# Designing a minibinder against ribosomal silencing factor RsfS

A tryptophan on a β-strand is the landmark of this site on RsfS, a ribosomal silencing factor from Desulfovibrionales. Around it lie hydrophobic side chains, acidic residues and loops, which a 72-residue minibinder meets with two helices. All structures and outcomes here are computed, so gains and losses reflect predictions and not measured affinities.

Target sequence: MEEKIEQIVTWLSDKKGTNIKALDVRGFSPLTETMIFVTARSAKHAQSLADEVMQKLAEKKWEFFGVEGMQAGQWVLVDCNDVIVHVFQDEMRSMYNVEGLYSKAEAMELPASVTAGEGK

Starting binder: DKSDKIIEILIDFLRFIRYIVKRFYRRLKRLFERKKKSDGFPEEVKELVKDLFKELDDLIKEFIKAFQKVLR

Predicted structure:
Amino acid sequence: MEEKIEQIVTWLSDKKGTNIKALDVRGFSPLTETMIFVTARSAKHAQSLADEVMQKLAEKKWEFFGVEGMQAGQWVLVDCNDVIVHVFQDEMRSMYNVEGLYSKAEAMELPASVTAGEGK
Amino acid sequence: DKSDKIIEILIDFLRFIRYIVKRFYRRLKRLFERKKKSDGFPEEVKELVKDLFKELDDLIKEFIKAFQKVLR
């Protein structure tokens, strides 16, 4: 797993994002290489997750091309160039089923620290 | 109620479409800037456009399903 992807999913987990999934979308999307999906509990939480990613990208001097949907906090998209992070409130995640568009893409293994809370 | 939910879905969908178009434009711009000894350039552009339309088509189908859930 690439360091950038491993770090981003860890940042999201540390900020209590849930149901984190990373998909290798090369060959399935012309837009990027990896898509990360995470669930937020509220609009404020979605904004906090997106802010964390943006702040940490700046600290690492990693690419950040923009953010969409931040004010509404229902579906926040953080464009990290070769990685796109999708932050959804739970209802919107299931309703829009954006990750279902890439259901044939290979799901990447997440660090044990990220999945530890989900396994219990 | 249903009207408010439909509007929310439309706004989210339009925002994502705008984002896809912006990323596509950025990708095309990079292809043109690389210039030069590209012997596959027309085919690269053709494949990129084809992949974009396929992804948009799939997204539209999911958006219609979202509308159907609200109207139920």

Each step makes one or two substitutions in the parent sequence, meaning the best binder so far, and is compared with it.

## The first helix and the target's strands

Step 1. Binder R15 lies against target E68 and G69. What does R15M do?

Result: Predicted affinity is about the same, and the parent sequence stays. Methionine still touches E68 and reaches target W75 instead of G69. A long, flexible side chain seems to serve here even without a charge.

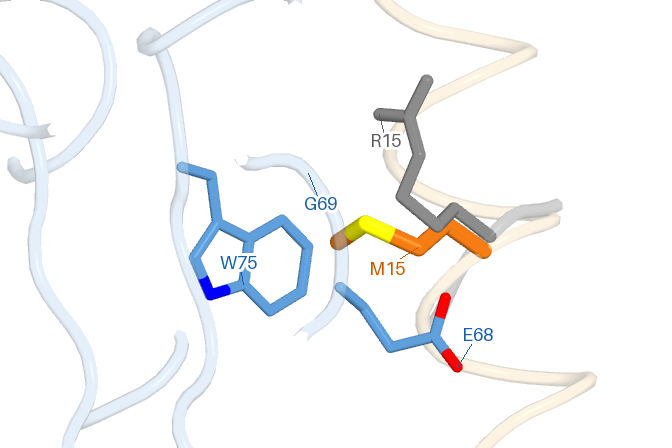
R15M beside target E68, G69 and W75, with the old side chain gray, the new one orange and target residues blue. The close-ups each come from a single predicted structure, whose polar contacts are dashed; the description keeps to bonds found in a majority of the models.

Step 2. Binder Y19 rests on target E68, L77, D79 and I84 and hydrogen-bonds to D79. How does Y19H fare?

Result: The prediction is level, so tyrosine stays. Histidine gives up the hydrogen bond and E68 but still covers L77, D79 and I84, suggesting that the ring's packing matters more than the hydroxyl.

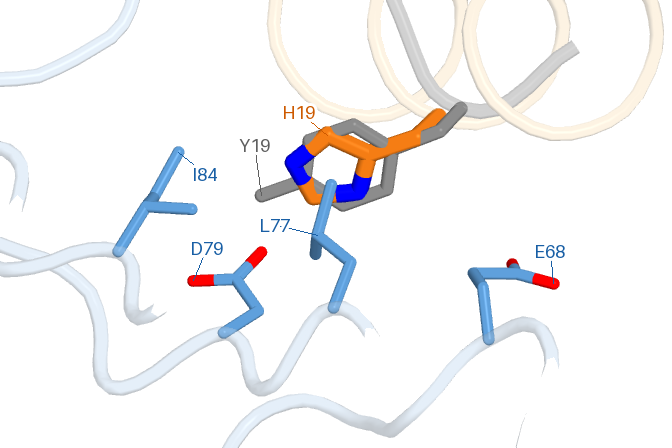
Y19H with target E68, L77, D79 and I84.

Step 3. Binder R23 forms a salt bridge with target D79, leans on target L31 and hydrogen-bonds to the backbone of L31 and N81. What follows from R23K?

Result: Predicted affinity increases, and K23 enters the parent sequence. Lysine retains the salt bridge, the packing and the bond to N81, losing the bond to L31. Its compact charged tip may fit more easily, though the contacts alone do not explain the gain.

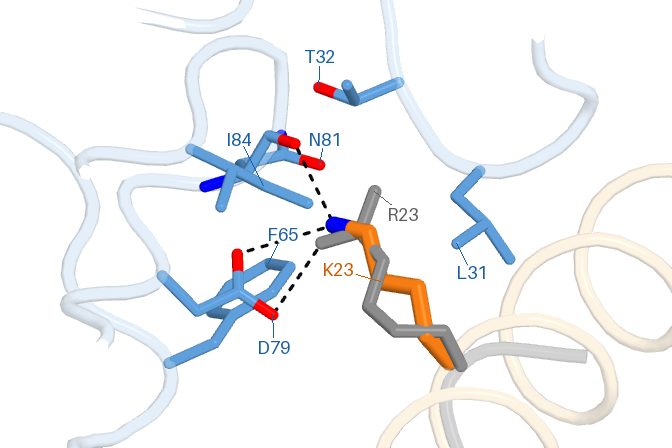
R23K with target L31, D79, N81 and their neighbours.

## Along the target's helices

Step 4. Binder L59, in the second helix, touches target L101. What happens with L59F?

Result: There is no clear predicted change, and leucine remains. Phenylalanine reaches target V98 as well as L101, but covering more hydrophobic surface brings no evident benefit.

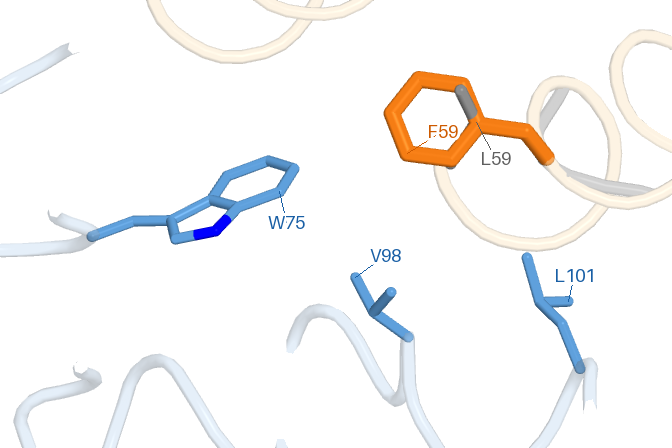
L59F with target W75, V98 and L101.

Step 5. Binder E62 contacts target N97 and L101, while binder A66 sits against target M95. How do E62Q and A66V perform together?

Result: The pair comes out ahead in the prediction, and both are carried forward. Q62 keeps L101 and hydrogen-bonds to the backbone of target Y96, while V66 touches both M95 and Y96. An amide can donate a hydrogen bond where a carboxylate cannot, and valine offers more nonpolar surface than alanine. Either or both could be responsible.

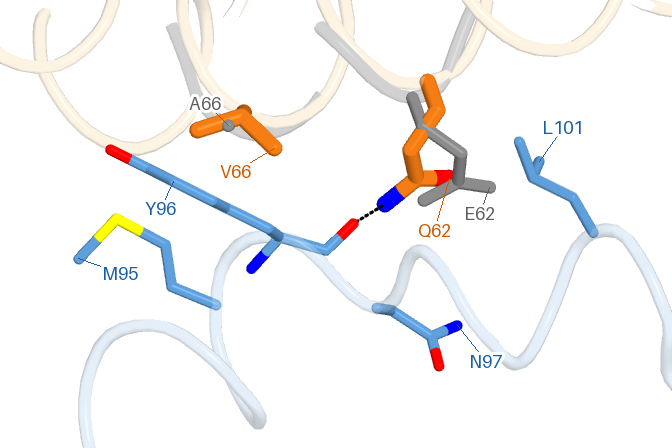
E62Q and A66V with target M95, Y96, N97 and L101.

Step 6. Near the start of the first helix, binder K5 makes a salt bridge with target E91. What is the effect of K5V?

Result: Predicted binding holds steady, and the substitution is not kept. Valine makes no lasting contact with the target, so this peripheral salt bridge probably contributes little.

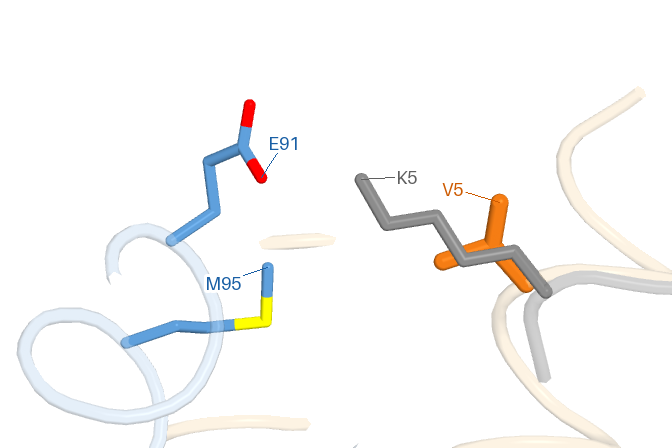
K5V with target E91 and M95.

Step 7. What if the same lysine, still paired with target E91, undergoes K5Y?

Result: The two designs are about even in the prediction, so K5 stays. Tyrosine hydrogen-bonds to E91 in place of the salt bridge. The position appears tolerant of quite different side chains.

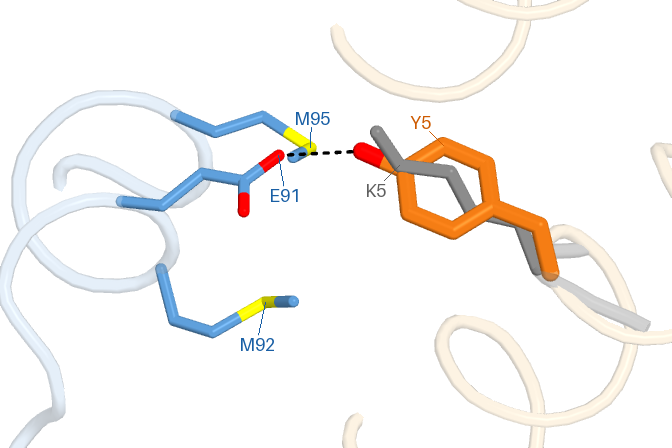
K5Y with target E91, M92 and M95.

## The length of the first helix

Step 8. Binder R15 still meets target E68 and G69. How does R15L compare?

Result: This design is predicted to bind more weakly and is set aside. Leucine only grazes those residues, and binder F24 loses touch with target P30. Since uncharged methionine is tolerated, the likely cause is leucine's shorter, branched shape and not the missing charge.

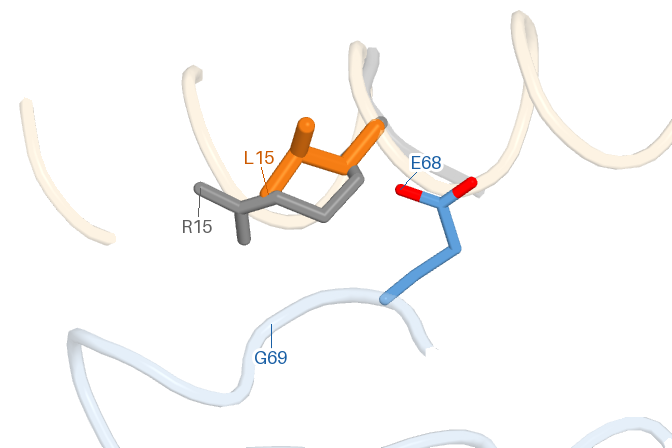
R15L with target E68 and G69.

Step 9. Binder F16 nestles against target W75, L77 and H86, and binder R27 touches target L31 and hydrogen-bonds to its backbone. What do F16P and R27K do together?

Result: The predicted loss is large, and neither is kept. P16 touches only W75, while K27 stays against L31 and bonds to the backbone of target P30. Proline is the likelier culprit, since it removes a central aromatic ring and tends to disrupt a helix, but this step does not separate the substitutions.

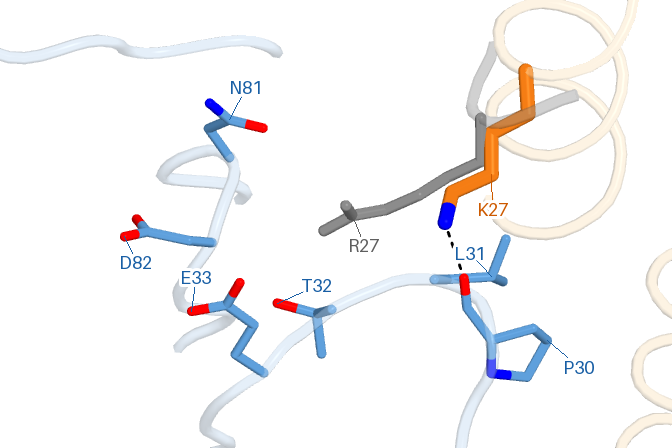
R27K with target P30, L31 and nearby residues.

## Around the target's proline loop and neighbouring surfaces

Step 10. Binder L59 remains against target L101. What does L59I bring?

Result: It brings a predicted gain, and I59 joins the parent sequence. Isoleucine touches the same L101, but contacts shift elsewhere. Binder F16 reaches target V98, binder F24 meets target L31, and binder F63 replaces F13 against target Y96. Branching close to the backbone may help the helices settle onto the target in a way that leucine and phenylalanine do not.

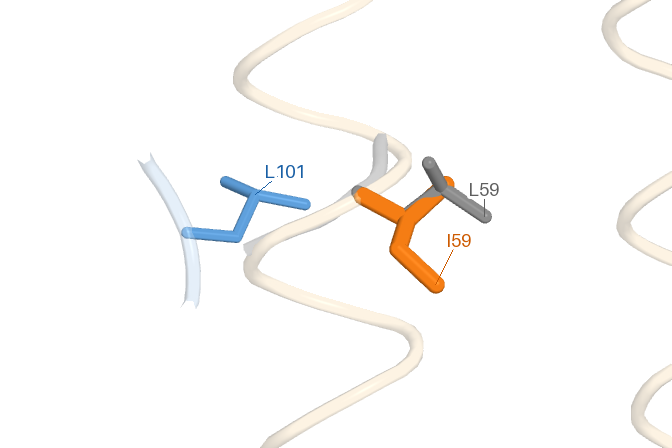
L59I with target L101.

Step 11. Binder D51 rests against target P30. How does D51A fare?

Result: Predicted affinity is essentially unchanged, and D51 stays. Alanine also touches P30, so the carboxylate seems unnecessary for this contact.

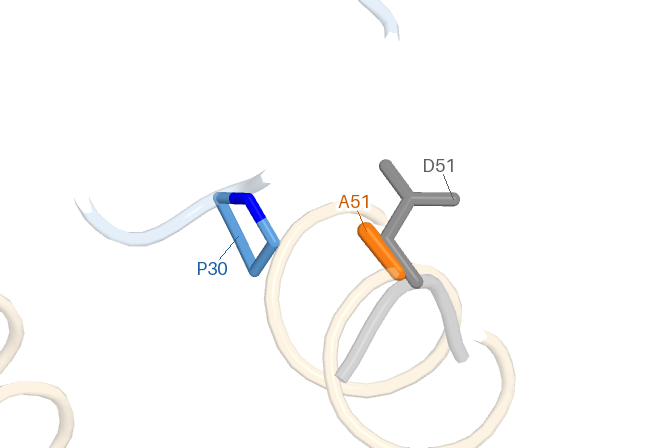
D51A with target P30.

Step 12. Binder K23 pairs with target D79, touches target L31 and bonds to the backbone of target N81. Binder L52 just brushes target P30 and L31. What comes of K23P with L52F?

Result: The design falls far behind in the prediction and is dropped. P23 retains only L31, and F52 hardly reaches P30. Binder Y19 also loses its bond to D79, and binder F16 leaves target H86. A lost charge and a proline within the helix could explain this, although F52 may contribute.

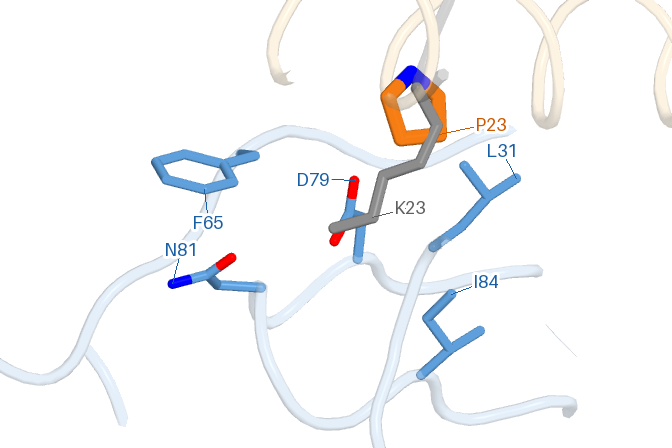
K23P with target L31, D79, N81 and their neighbours.

Step 13. Binder E55 lies against target S29 and Y102 and hydrogen-bonds to both. What happens with E55R?

Result: Predicted affinity decreases sharply, so glutamate stays. Arginine loses both bonds, instead touching target P30 and bonding to the backbone of target F28. Binder I59 also parts from target L101. The serine and tyrosine hydroxyls probably favor an acceptor, and arginine is a donor.

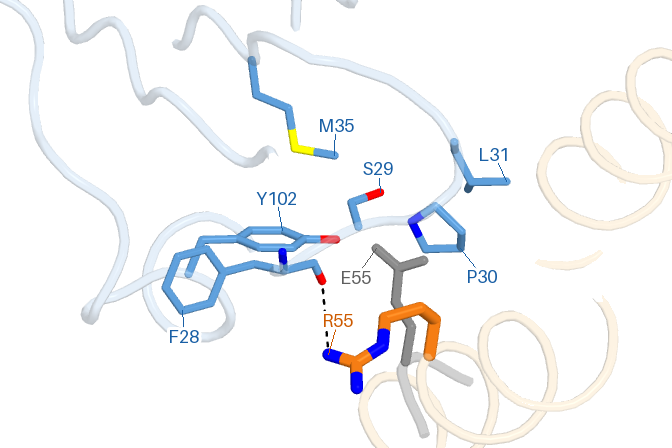
E55R with target F28, S29, P30, Y102 and nearby residues.

Step 14. Binder K23 still engages target L31, D79 and N81. What does K23Q do on its own?

Result: The design is predicted to bind much more weakly, and K23 remains. Glutamine touches L31 and bonds to its backbone but loses D79 and N81. As in step 12, binder Y19 loses its bond to D79 and binder F16 leaves target H86. Glutamine suits helices, so the missing positive charge is the likely cause.

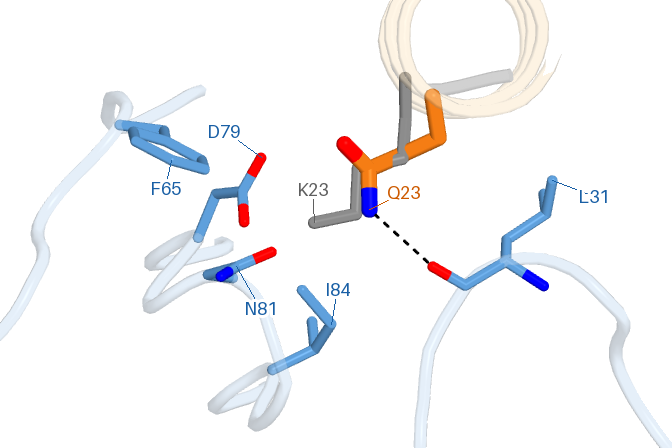
K23Q with target L31, D79, N81 and their neighbours.

Step 15. With binder E55 bonded to target S29 and Y102, how does E55H compare?

Result: There is a predicted loss, smaller than with arginine, and the parent sequence stands. Histidine touches target S29, P30, L31 and Y102 but hydrogen-bonds only to Y102, and binder I59 again leaves target L101. Keeping part of glutamate's bonding may explain the milder loss.

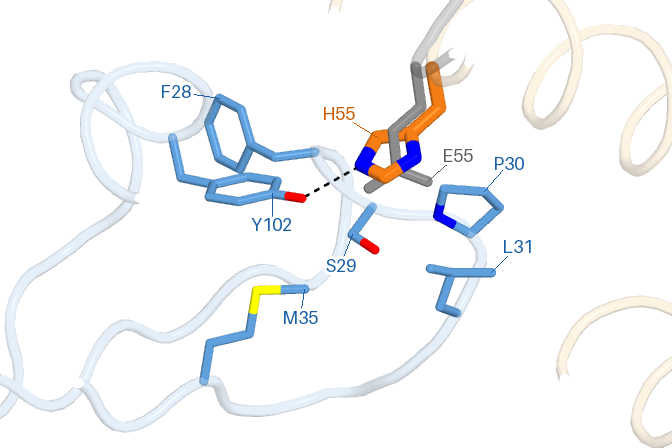
E55H with target S29, P30, L31, Y102 and nearby residues.

Step 16. Binder R27 now bonds to the backbone of target P30, while the binder's own L31 makes no persistent contact with the target. What is the effect of R27K and L31I?

Result: The prediction hardly moves, and neither is adopted. K27 preserves the backbone bond, and I31 stays off the target. That tolerance of lysine also points toward F16P as the cause of the loss in step 9.

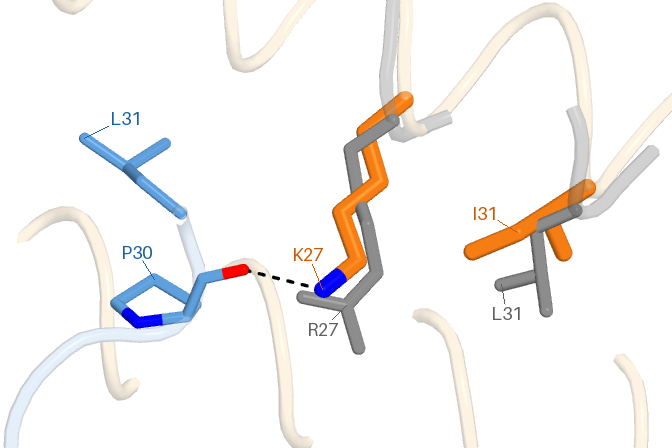
R27K and L31I with target P30 and L31.

Step 17. Binder Y19 covers target E68, L77, D79 and I84 and bonds to D79, while binder L52 skims target P30 and L31. How do Y19H and L52F perform together?

Result: Predicted affinity is comparable, so the parent sequence is retained. H19 keeps contact with L77 and D79 without the hydrogen bond, and F52 settles against target L31. Gains and losses may offset each other, but F52 looks tolerable, which points toward K23P as the problem in step 12.

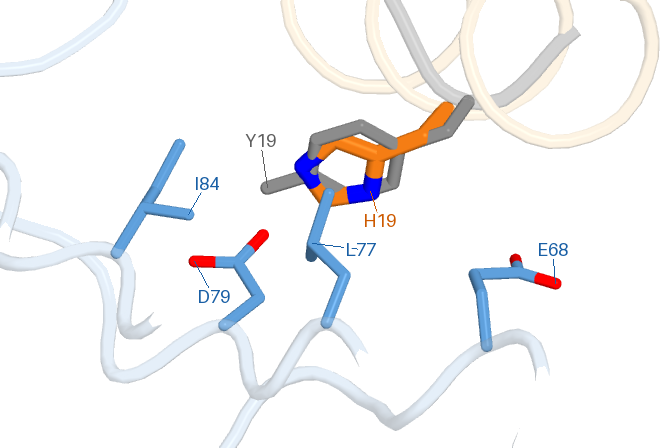
Y19H with target E68, L77, D79 and I84.

## The resulting design

The best design is the one from step 10, carrying R23K, L59I, E62Q and A66V. It is predicted to bind much more tightly than the starting binder, and its interface is modelled with confidence.

Final binder: DKSDKIIEILIDFLRFIRYIVKKFYRRLKRLFERKKKSDGFPEEVKELVKDLFKELDDIIKQFIKVFQKVLR

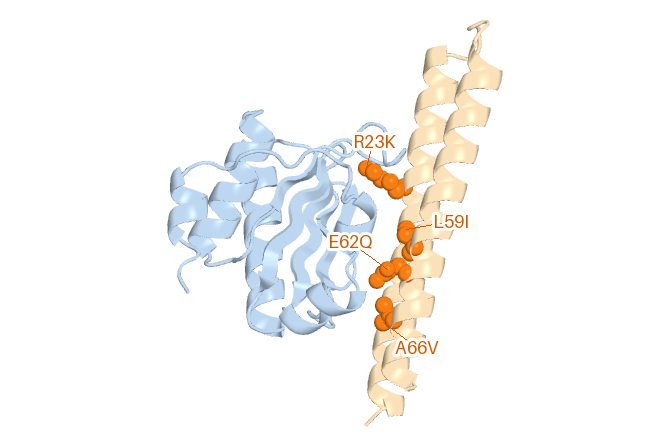
The final complex, with the target pale blue, the binder pale orange and side chains that differ from the start shown as orange spheres.

## What this target wants

The predictions favor a positive charge at binder position 23, preferably lysine, facing target D79, and glutamate at 55 to accept hydrogen bonds from target S29 and Y102. Between these polar anchors, they support keeping F16 against target W75, L77, H86 and V98, with tyrosine or histidine at 19.

On the second helix, the predictions prefer isoleucine at 59 against target L101, and Q62 together with V66 along target M95 and Y96. Binder position 15 appears to need a long, flexible side chain such as arginine or methionine, while positions 5, 27 and 51 accept the alternatives tried.

The predictions argue against prolines within the first helix, a neutral residue at 23, arginine or histidine at 55, and leucine at 15.